# A nanobody against a bacterial putative integron gene cassette protein

The nanobody covers a surface made mostly of loops and helices on its target, a bacterial putative integron gene cassette protein. Acidic side chains lie among aromatic and aliphatic ones, with stretches of backbone open to hydrogen bonding.

Target sequence: MSYLRTQLATDFPAPTNWWQRLLDIDTANPGYRGKYHLVRSWLIEFDQSGDPWREIALDEQGSVVFAGPSQKDYGFWLDTNMREPDFSGESVTIEYFEQMWAASGVVAP

Starting nanobody: QVQLQESGGGLVQPGGSLRLSCAASGGISRFKFMSWVRQAPGEGREWVSSIYRNGRLTFYADSVKGRFTIARDNVKNTLYLLMDSLKSDDTAVYYCAKISRDAGGFVYAHWGQGTQVTVSS

The two are predicted to dock like this:
Amino acid sequence: MSYLRTQLATDFPAPTNWWQRLLDIDTANPGYRGKYHLVRSWLIEFDQSGDPWREIALDEQGSVVFAGPSQKDYGFWLDTNMREPDFSGESVTIEYFEQMWAASGVVAP
Amino acid sequence: QVQLQESGGGLVQPGGSLRLSCAASGGISRFKFMSWVRQAPGEGREWVSSIYRNGRLTFYADSVKGRFTIARDNVKNTLYLLMDSLKSDDTAVYYCAKISRDAGGFVYAHWGQGTQVTVSS
């Protein structure tokens, strides 16, 4: 397992009707919907194969906006074709990741 | 390129059951997740369920949890949705889909033509 902070996928445009329709299938993440504009960074857990698993979205103040996957939220990064080497960002410790995960209150499925 | 073809839709009474199938040309075993998505008349598409390639990790929308079961056969390259206790709110065109996300936050989805499910008395 490795842990990364990234600023990828933090520049969501202002909602428009067509943009919102492109996100229609994001009903998989009811706890995320409407909050993407608050996201300024992500903490991502990668498995040994380099695939994303757990994720935590952070706001400008470094507070948790949402986290997944969970029983309610499928997750944003889980289904990406990107692997760990494709991400830009900085390593974070497992201790920091676990602290923020605990603060999210989310139980992984 | 994978081609997806849904089948098994139909007209059913409330409380009834249907089994949807999705045949995938080119195989599904390489995809981490496969999903079912539905679209009711006049509404946007709603994610229904997803299943990981191991066939065991599953996710369901709250609206279908406990009533629908997703399954995946990587040998037959087929995705299934078993729908029980159907309600009128389940009336929609059902699509099997591969959904992908990227660094820019875009969602890319590839799905078939869909199969109509109609629940009415």
């Amino acid at each position: 397992m490795s842990y990364l902070r990234t600023q990828l996928a933090t520049d969501f445009p202002a909602p428009t009707n067509w943009w919102q329709r492109l996100l229609d299938i994001d009903t998989a993440n009811p706890g995320y919907r409407g909050k993407y504009h608050l996201v300024r960074s992500w903490l991502i857990e990668f498995d040994q194969s380099g695939d994303p698993w757990r994720e935590i979205a952070l706001d400008e103040q470094g507070s948790v906006v949402f986290a997944g996957p969970s029983q309610k939220d499928y997750g944003f990064w889980l289904d990406t074709n990107m692997r760990e080497p494709d991400f830009s960002g900085e390593s974070v410790t497992i201790e920091y990741f676990e602290q923020m995960w605990a603060a999210s209150g989310v139980v992984a499925p | 390129q994978v081609q997806l073809q849904e089948s098994g839709g139909g007209l059913v009474q409330p409380g009834g059951s249907l089994r949807l199938s999705c045949a995938a040309s080119g195989g599904i075993s390489r995809f981490k997740f496969m999903s079912w998505v539905r679209q009711a008349p006049g509404e946007g598409r709603e994610w229904v369920s997803s299943i990981y390639r191991n066939g065991r990790l599953t996710f369901y929308a709250d609206s279908v949890k406990g009533r629908f079961t997703i399954a995946r056969d990587n040998v037959k390259n087929t995705l299934y949705l078993l729908m029980d206790s159907l309600k009128s709110d389940d009336t929609a065109v059902y699509y099997c889909a591969k959904i992908s996300r990227d660094a820019g936050g875009f969602v890319y989805a590839h799905w078939g033509q869909g199969t109509q499910v109609t629940v009415s008395s």

Numbering is sequential along each chain and follows no antibody scheme. At the start, the binder's CDR1 meets target Asp51, Tyr74 and residues 78 to 80. CDR2 covers target Trp53, Tyr74 and Pro109, while CDR3 reaches target Leu8, Asp26 and Phe76.

All structures and outcomes here are computational predictions, not measurements. Each variant is made from and compared with the template, the best design so far.

## The CDR loops around target Asp51, Trp53 and Phe76

Engagement of the target by the K32R, D102M and A103L variant is predicted to wane. In the template, binder Lys32 forms a salt bridge with target Asp51, binder Ala103 sits against target Leu8 and Met82, and binder Asp102 makes only glancing contact. The variant cannot be placed reliably, so the contacts do not show which mutation is responsible.

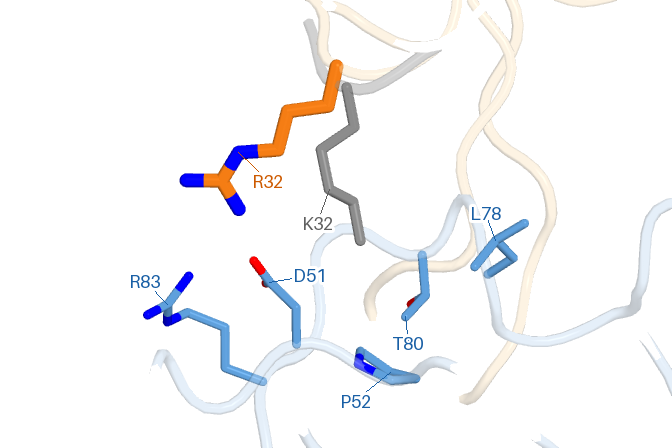
K32R laid onto the template's pose, with the old side chain gray, the new one orange, and target residues including Asp51, Leu78 and Thr80 blue. Dashes in these pictures mark polar contacts in a single prediction; the text counts only contacts that most of the models share.

With Y52T and I99R, the predicted binding is weakened relative to the template. Binder Tyr52 rests on target Trp53, and binder Ile99 grazes target Asp79. Losing the aromatic ring may cost packing, but the variant has no dependable pose and the two effects cannot be separated.

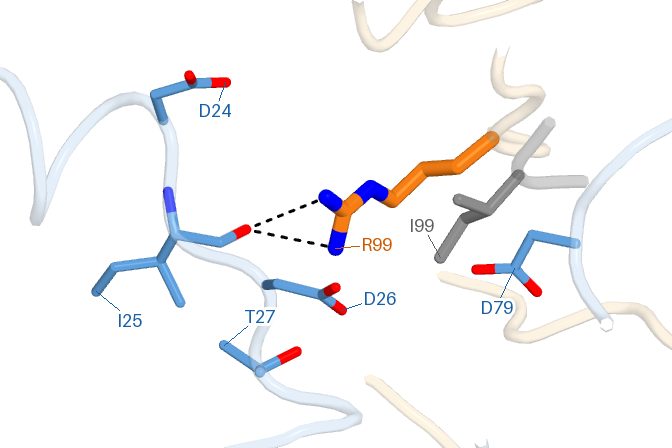
I99R near target Ile25, Asp26 and Asp79.

R101L is predicted to weaken binding to the target. Binder Arg101 pairs with target Asp26, lies against target Phe76 and hydrogen bonds to that residue's backbone. The new pose is uncertain, but a leucine side chain offers neither charge nor hydrogen bonds, which probably explains the loss.

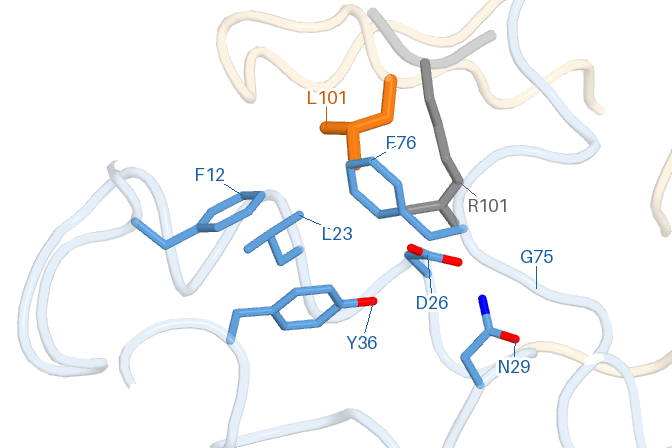
R101L beside target Leu23, Asp26 and Phe76.

For R53K with F106I, modelled binding is lower. Binder Arg53 only brushes target Asp51, and binder Phe106 has no consistent partner. These sparse contacts do not explain the result, and the variant's placement is unresolved.

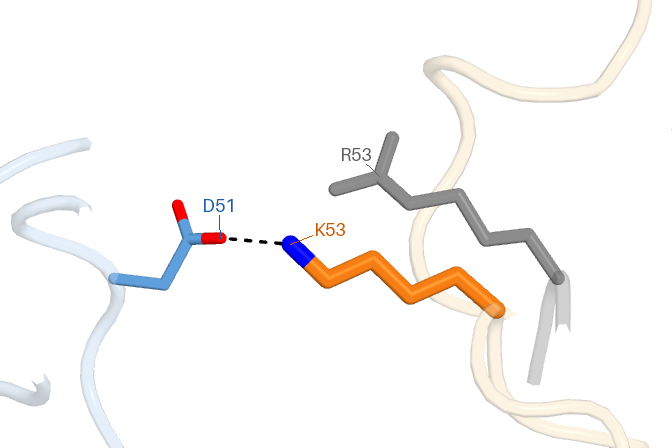
R53K next to target Asp51.

Engagement by the L57S variant is expected to decline. Binder Leu57 in CDR2 nestles against target Trp53 and Pro109. No reliable pose emerges, but a small polar serine likely covers these two rings poorly.

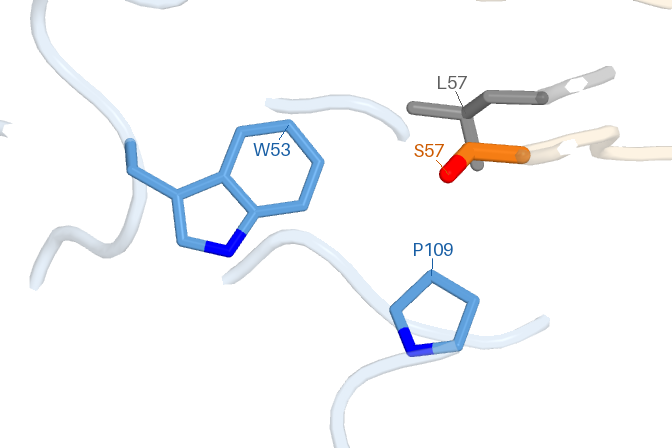
L57S with target Trp53 and Pro109.

The mutations I99T, S100L and A109E leave computed binding weaker than the template's. In CDR3, Ile99 and Ser100 skim target Asp79, Ser100 also skims target Asn81, and Ala109 has no lasting contact. An extra negative charge may suit this acidic surface badly, though with three changes and no trustworthy pose that is a guess.

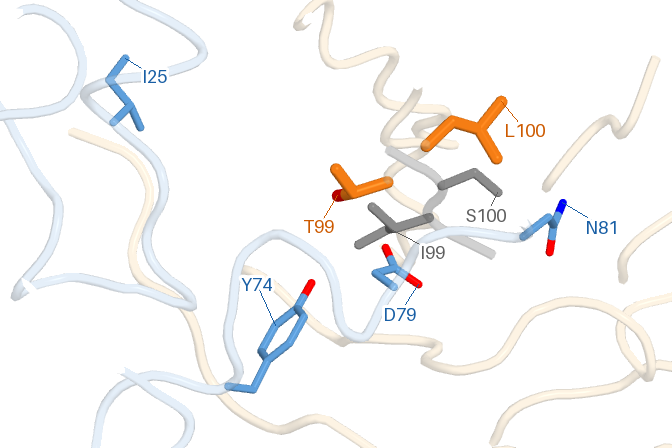
S100L and I99T near target Tyr74, Asp79 and Asn81.

R53K alone weakens predicted binding. Lysine keeps the positive charge near target Asp51, so arginine's longer reach or broader hydrogen bonding may matter. The original contact is faint and the new pose uncertain, which leaves the cause open.

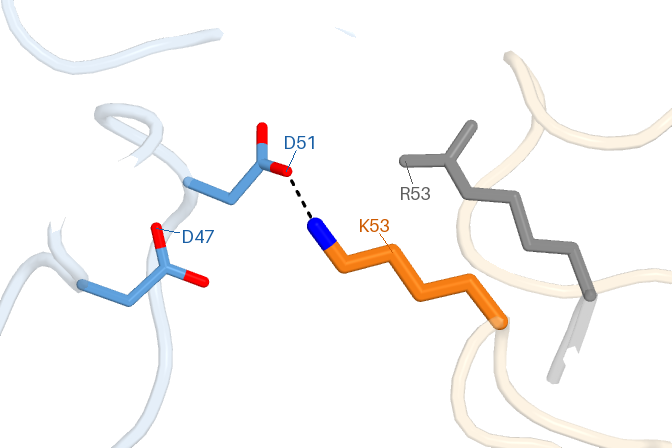
R53K with target Asp47 and Asp51.

## The face over target Tyr74 and Asp79

For S50D, Y52F and F59M together, predicted binding is lower. In CDR2, Ser50 touches target Tyr74, Tyr52 meets target Trp53, and Phe59 spreads across target Pro69, Tyr74, Leu78 and Pro109. Burying a charge, dropping a hydroxyl or giving up a flat ring could each be costly, and there is no firm pose to distinguish them.

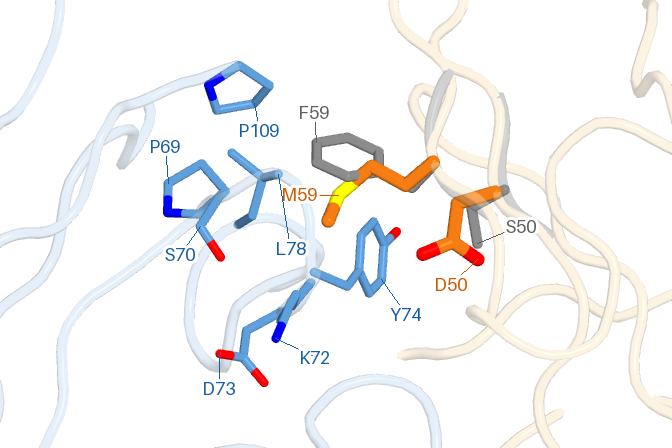
F59M and S50D laid onto the template's pose, near target Pro69, Tyr74 and Leu78.

Engagement by the K32R, F33L and F106L variant is predicted to intensify, and it becomes the template. Binder Arg32 keeps the salt bridge to target Asp51 and the hydrogen bond to target Thr80's backbone, while trading a hydrogen bond to target Leu78 for packing. Binder Leu33 retains target Tyr74 and Asp79 but releases Leu78, and binder Leu106 has no steady partner.

Elsewhere, binder Tyr52 switches from target Trp53 to Leu78, perhaps using room freed by the smaller residue 33. In the binder's framework, Arg45 gains a salt bridge to target Asp24, and Lys65 loses its bond to target Gln71's backbone. No single mutation can be credited.

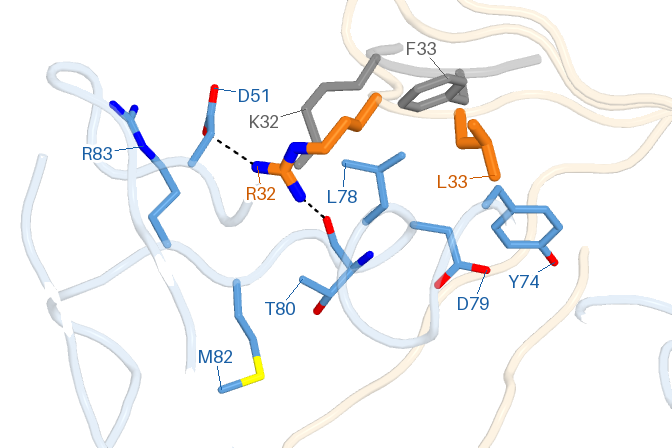
K32R and F33L among target Asp51, Tyr74, Leu78 and Asp79.

With R32K and S100R, computed binding is improved relative to the template, and both are carried forward. The restored binder Lys32 still holds target Asp51 and Thr80, though it gives up packing against Leu78. Binder Arg100 leans on target Asn81, which serine hardly reached. That contact and the added charge near an acidic surface may outweigh the losses, which include hydrogen bonds from binder Lys98 and Arg101 to the target backbone, but neither mutation is tested alone.

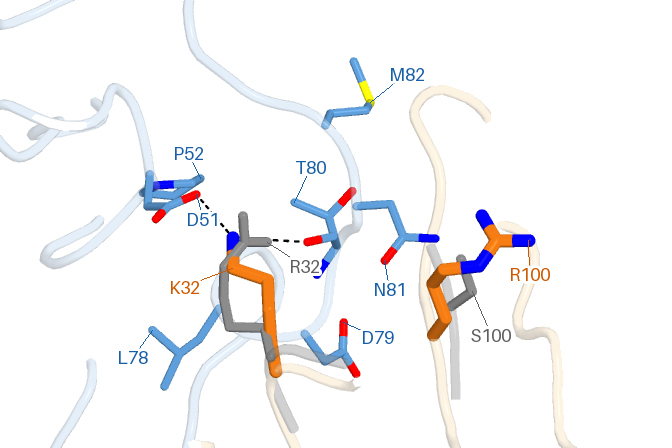
R32K and S100R with target Asp51, Thr80 and Asn81.

L57P, F59M and R101T together greatly weaken predicted binding. Binder Leu57 and Phe59 cover the patch around target Trp53 and Tyr74, and binder Arg101 now forms salt bridges with target Asp26 and Asp79. Threonine cannot replace those bridges and proline may distort CDR2, although the variant's pose is too uncertain to confirm either cause.

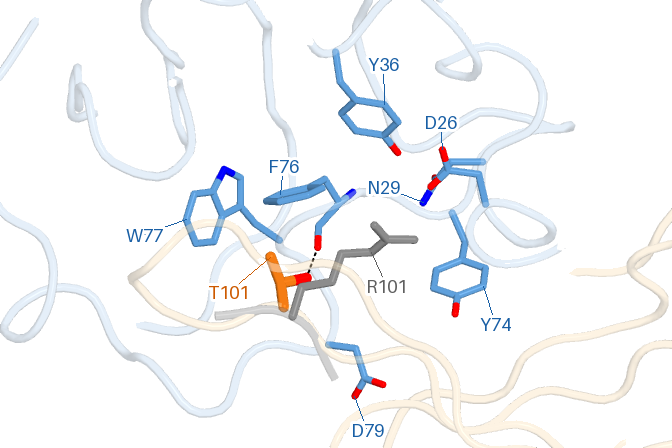
R101T near target Asp26, Phe76 and Asp79.

For K32N, R53T and R101Q, expected binding is far lower. Binder Lys32 and Arg53 both pair with target Asp51 in the template, and binder Arg101 with target Asp26 and Asp79. No dependable pose results, plausibly because all three replacements are neutral and cannot keep these salt bridges.

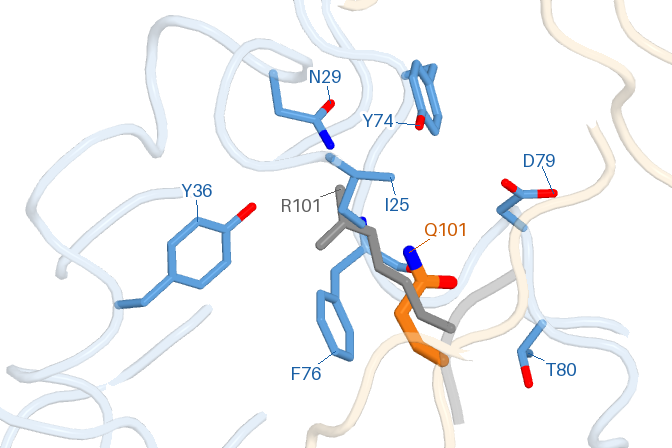
R101Q beside target Phe76, Asp79 and Thr80.

Engagement by the L33F, Y52A and G105W variant falls sharply in the prediction. Binder Leu33 contacts target Tyr74 and Asp79, and binder Tyr52 spans target Trp53 and Leu78, packing that alanine would largely remove. Tryptophan may also crowd the place where binder Gly105 approaches target Ala9, Phe12 and Phe76. Without a credible pose, both explanations remain tentative.

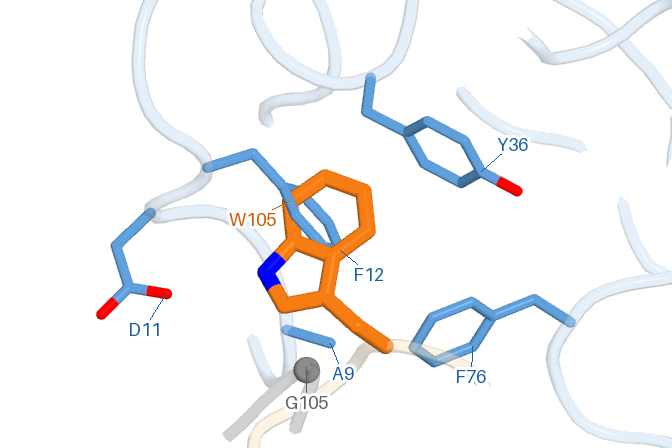
G105W laid onto the template's pose, near target Ala9, Phe12 and Phe76.

## CDR3 and CDR1 along the target's loops

With I99R alone, predicted binding is improved, and this variant becomes the template. Isoleucine scarcely reaches target Tyr74 and Asp79, whereas binder Arg99 forms salt bridges with target Asp26 and Asp79 and a hydrogen bond to Tyr74. Binder Arg101 also gains hydrogen bonds to the backbone of target Leu23 and Phe76, while binder Leu33 loses contact with target Asp79.

A long, positive side chain appears well suited to the space between the two carboxylates. The earlier loss when I99R accompanies Y52T may therefore reflect Y52T or the different template.

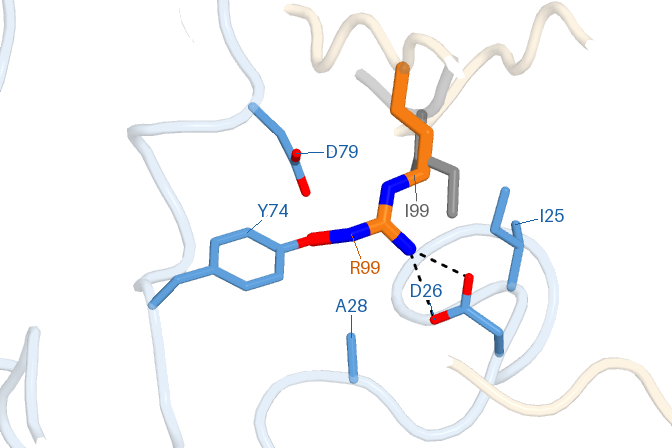
I99R with target Asp26, Tyr74 and Asp79.

K32R, R99I and L106S together strongly weaken modelled binding. Binder Ile99 merely touches target Asp79, without arginine's salt bridges or hydrogen bond. Binder Leu106 rests on target Leu22 in this template, and serine loses that contact. Binder Arg32 keeps lysine's contacts and adds target Leu78, so the CDR3 mutations are the likelier cause.

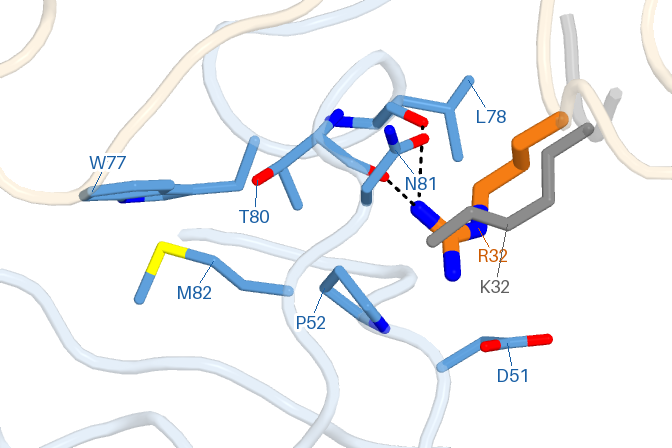
K32R near target Asp51, Leu78 and Thr80.

For K32L, A103R and A109E, computed binding is much lower. Leucine cannot keep binder Lys32's salt bridge to target Asp51, and arginine may be too bulky where binder Ala103 meets target Leu8 and Met82. Binder Ala109 only grazes target Ile25. The variant has no reliable placement, and each mutation's share is unknown.

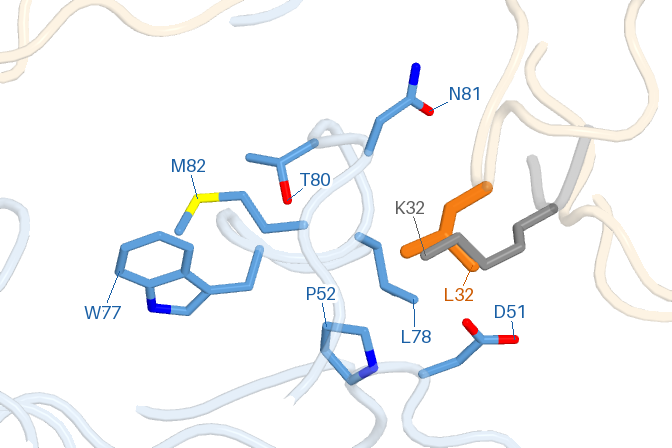
K32L beside target Asp51, Leu78 and Thr80.

Engagement by the R101K variant is predicted to drop steeply. Binder Arg101 forms a salt bridge with target Asp79, bonds to the backbone of target Leu23 and Phe76, and uses its own backbone to hold target Asp79 and Thr80. Lysine retains only packing against Phe76, and binder Arg99 loses its bond to target Tyr74. Charge alone seems insufficient here, probably because arginine's guanidinium group can donate hydrogen bonds in several directions.

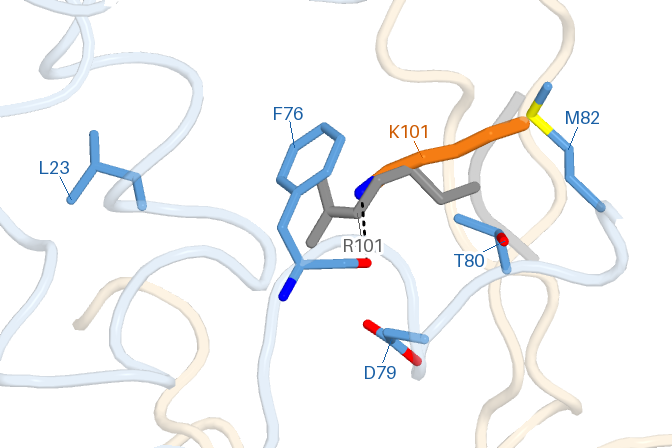
R101K among target Leu23, Phe76 and Asp79.

With R101N and G105T, predicted binding is greatly weakened relative to the template. The pose shifts, and binder Asn101 contacts only target Asn81 in place of arginine's network. Binder Thr105 just brushes target Phe76, where glycine also skirted target Ala9, Leu22 and Leu23. Losing arginine is the likely cause, given the other variants at 101, though G105T may contribute.

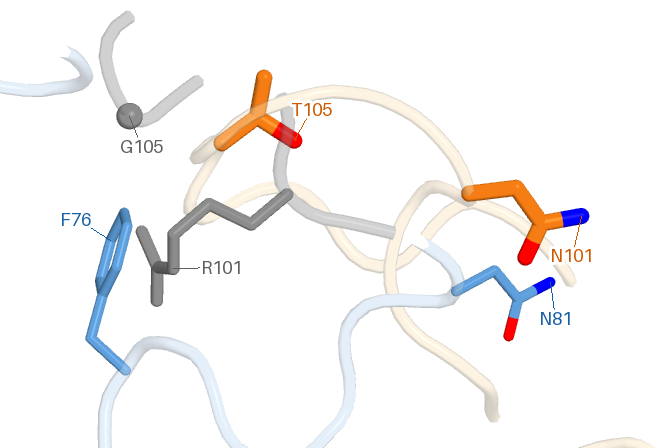
R101N and G105T near target Phe76 and Asn81, with the template laid onto the new pose.

## The whole interface

The best design carries F33L, I99R, S100R and F106L. It is predicted to bind far better than the starting nanobody, with moderate confidence in the modelled interface.

Final nanobody: QVQLQESGGGLVQPGGSLRLSCAASGGISRFKLMSWVRQAPGEGREWVSSIYRNGRLTFYADSVKGRFTIARDNVKNTLYLLMDSLKSDDTAVYYCAKRRRDAGGLVYAHWGQGTQVTVSS

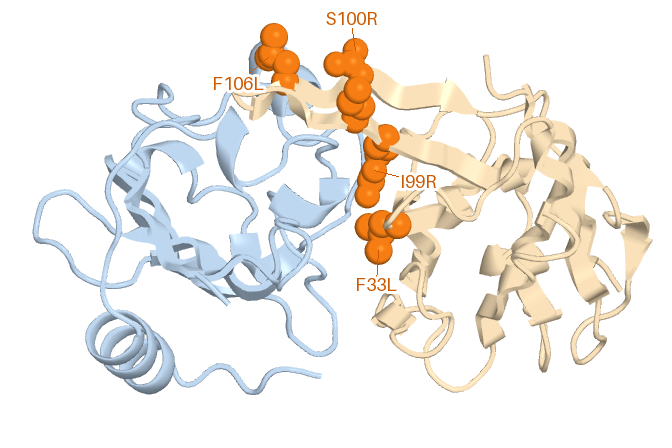
The final complex, with the target pale blue, the binder pale orange and the side chains that differ from the start as orange spheres.

The predictions favor arginines at binder positions 99 and 101, facing target Asp26, Asp79 and the nearby backbone. Single mutations support both, as well as Arg53, which joins binder Lys32 at target Asp51. Position 32 keeps that salt bridge with either lysine or arginine.

Around these charges, the predictions favor hydrophobic cover, most clearly binder Leu57 on target Trp53 and Pro109. Support for the binder's aromatic Tyr52 and Phe59, aliphatic Leu33 and Leu106, small Ala103 and Gly105, and positive Arg100 comes only from combined mutations. The changes to avoid are replacing Arg101, assuming lysine can stand in for arginine at 53, and putting a small polar residue at 57. Less certainly, the predictions also disfavor a neutral residue at 32 and added acidic side chains facing this already acidic surface.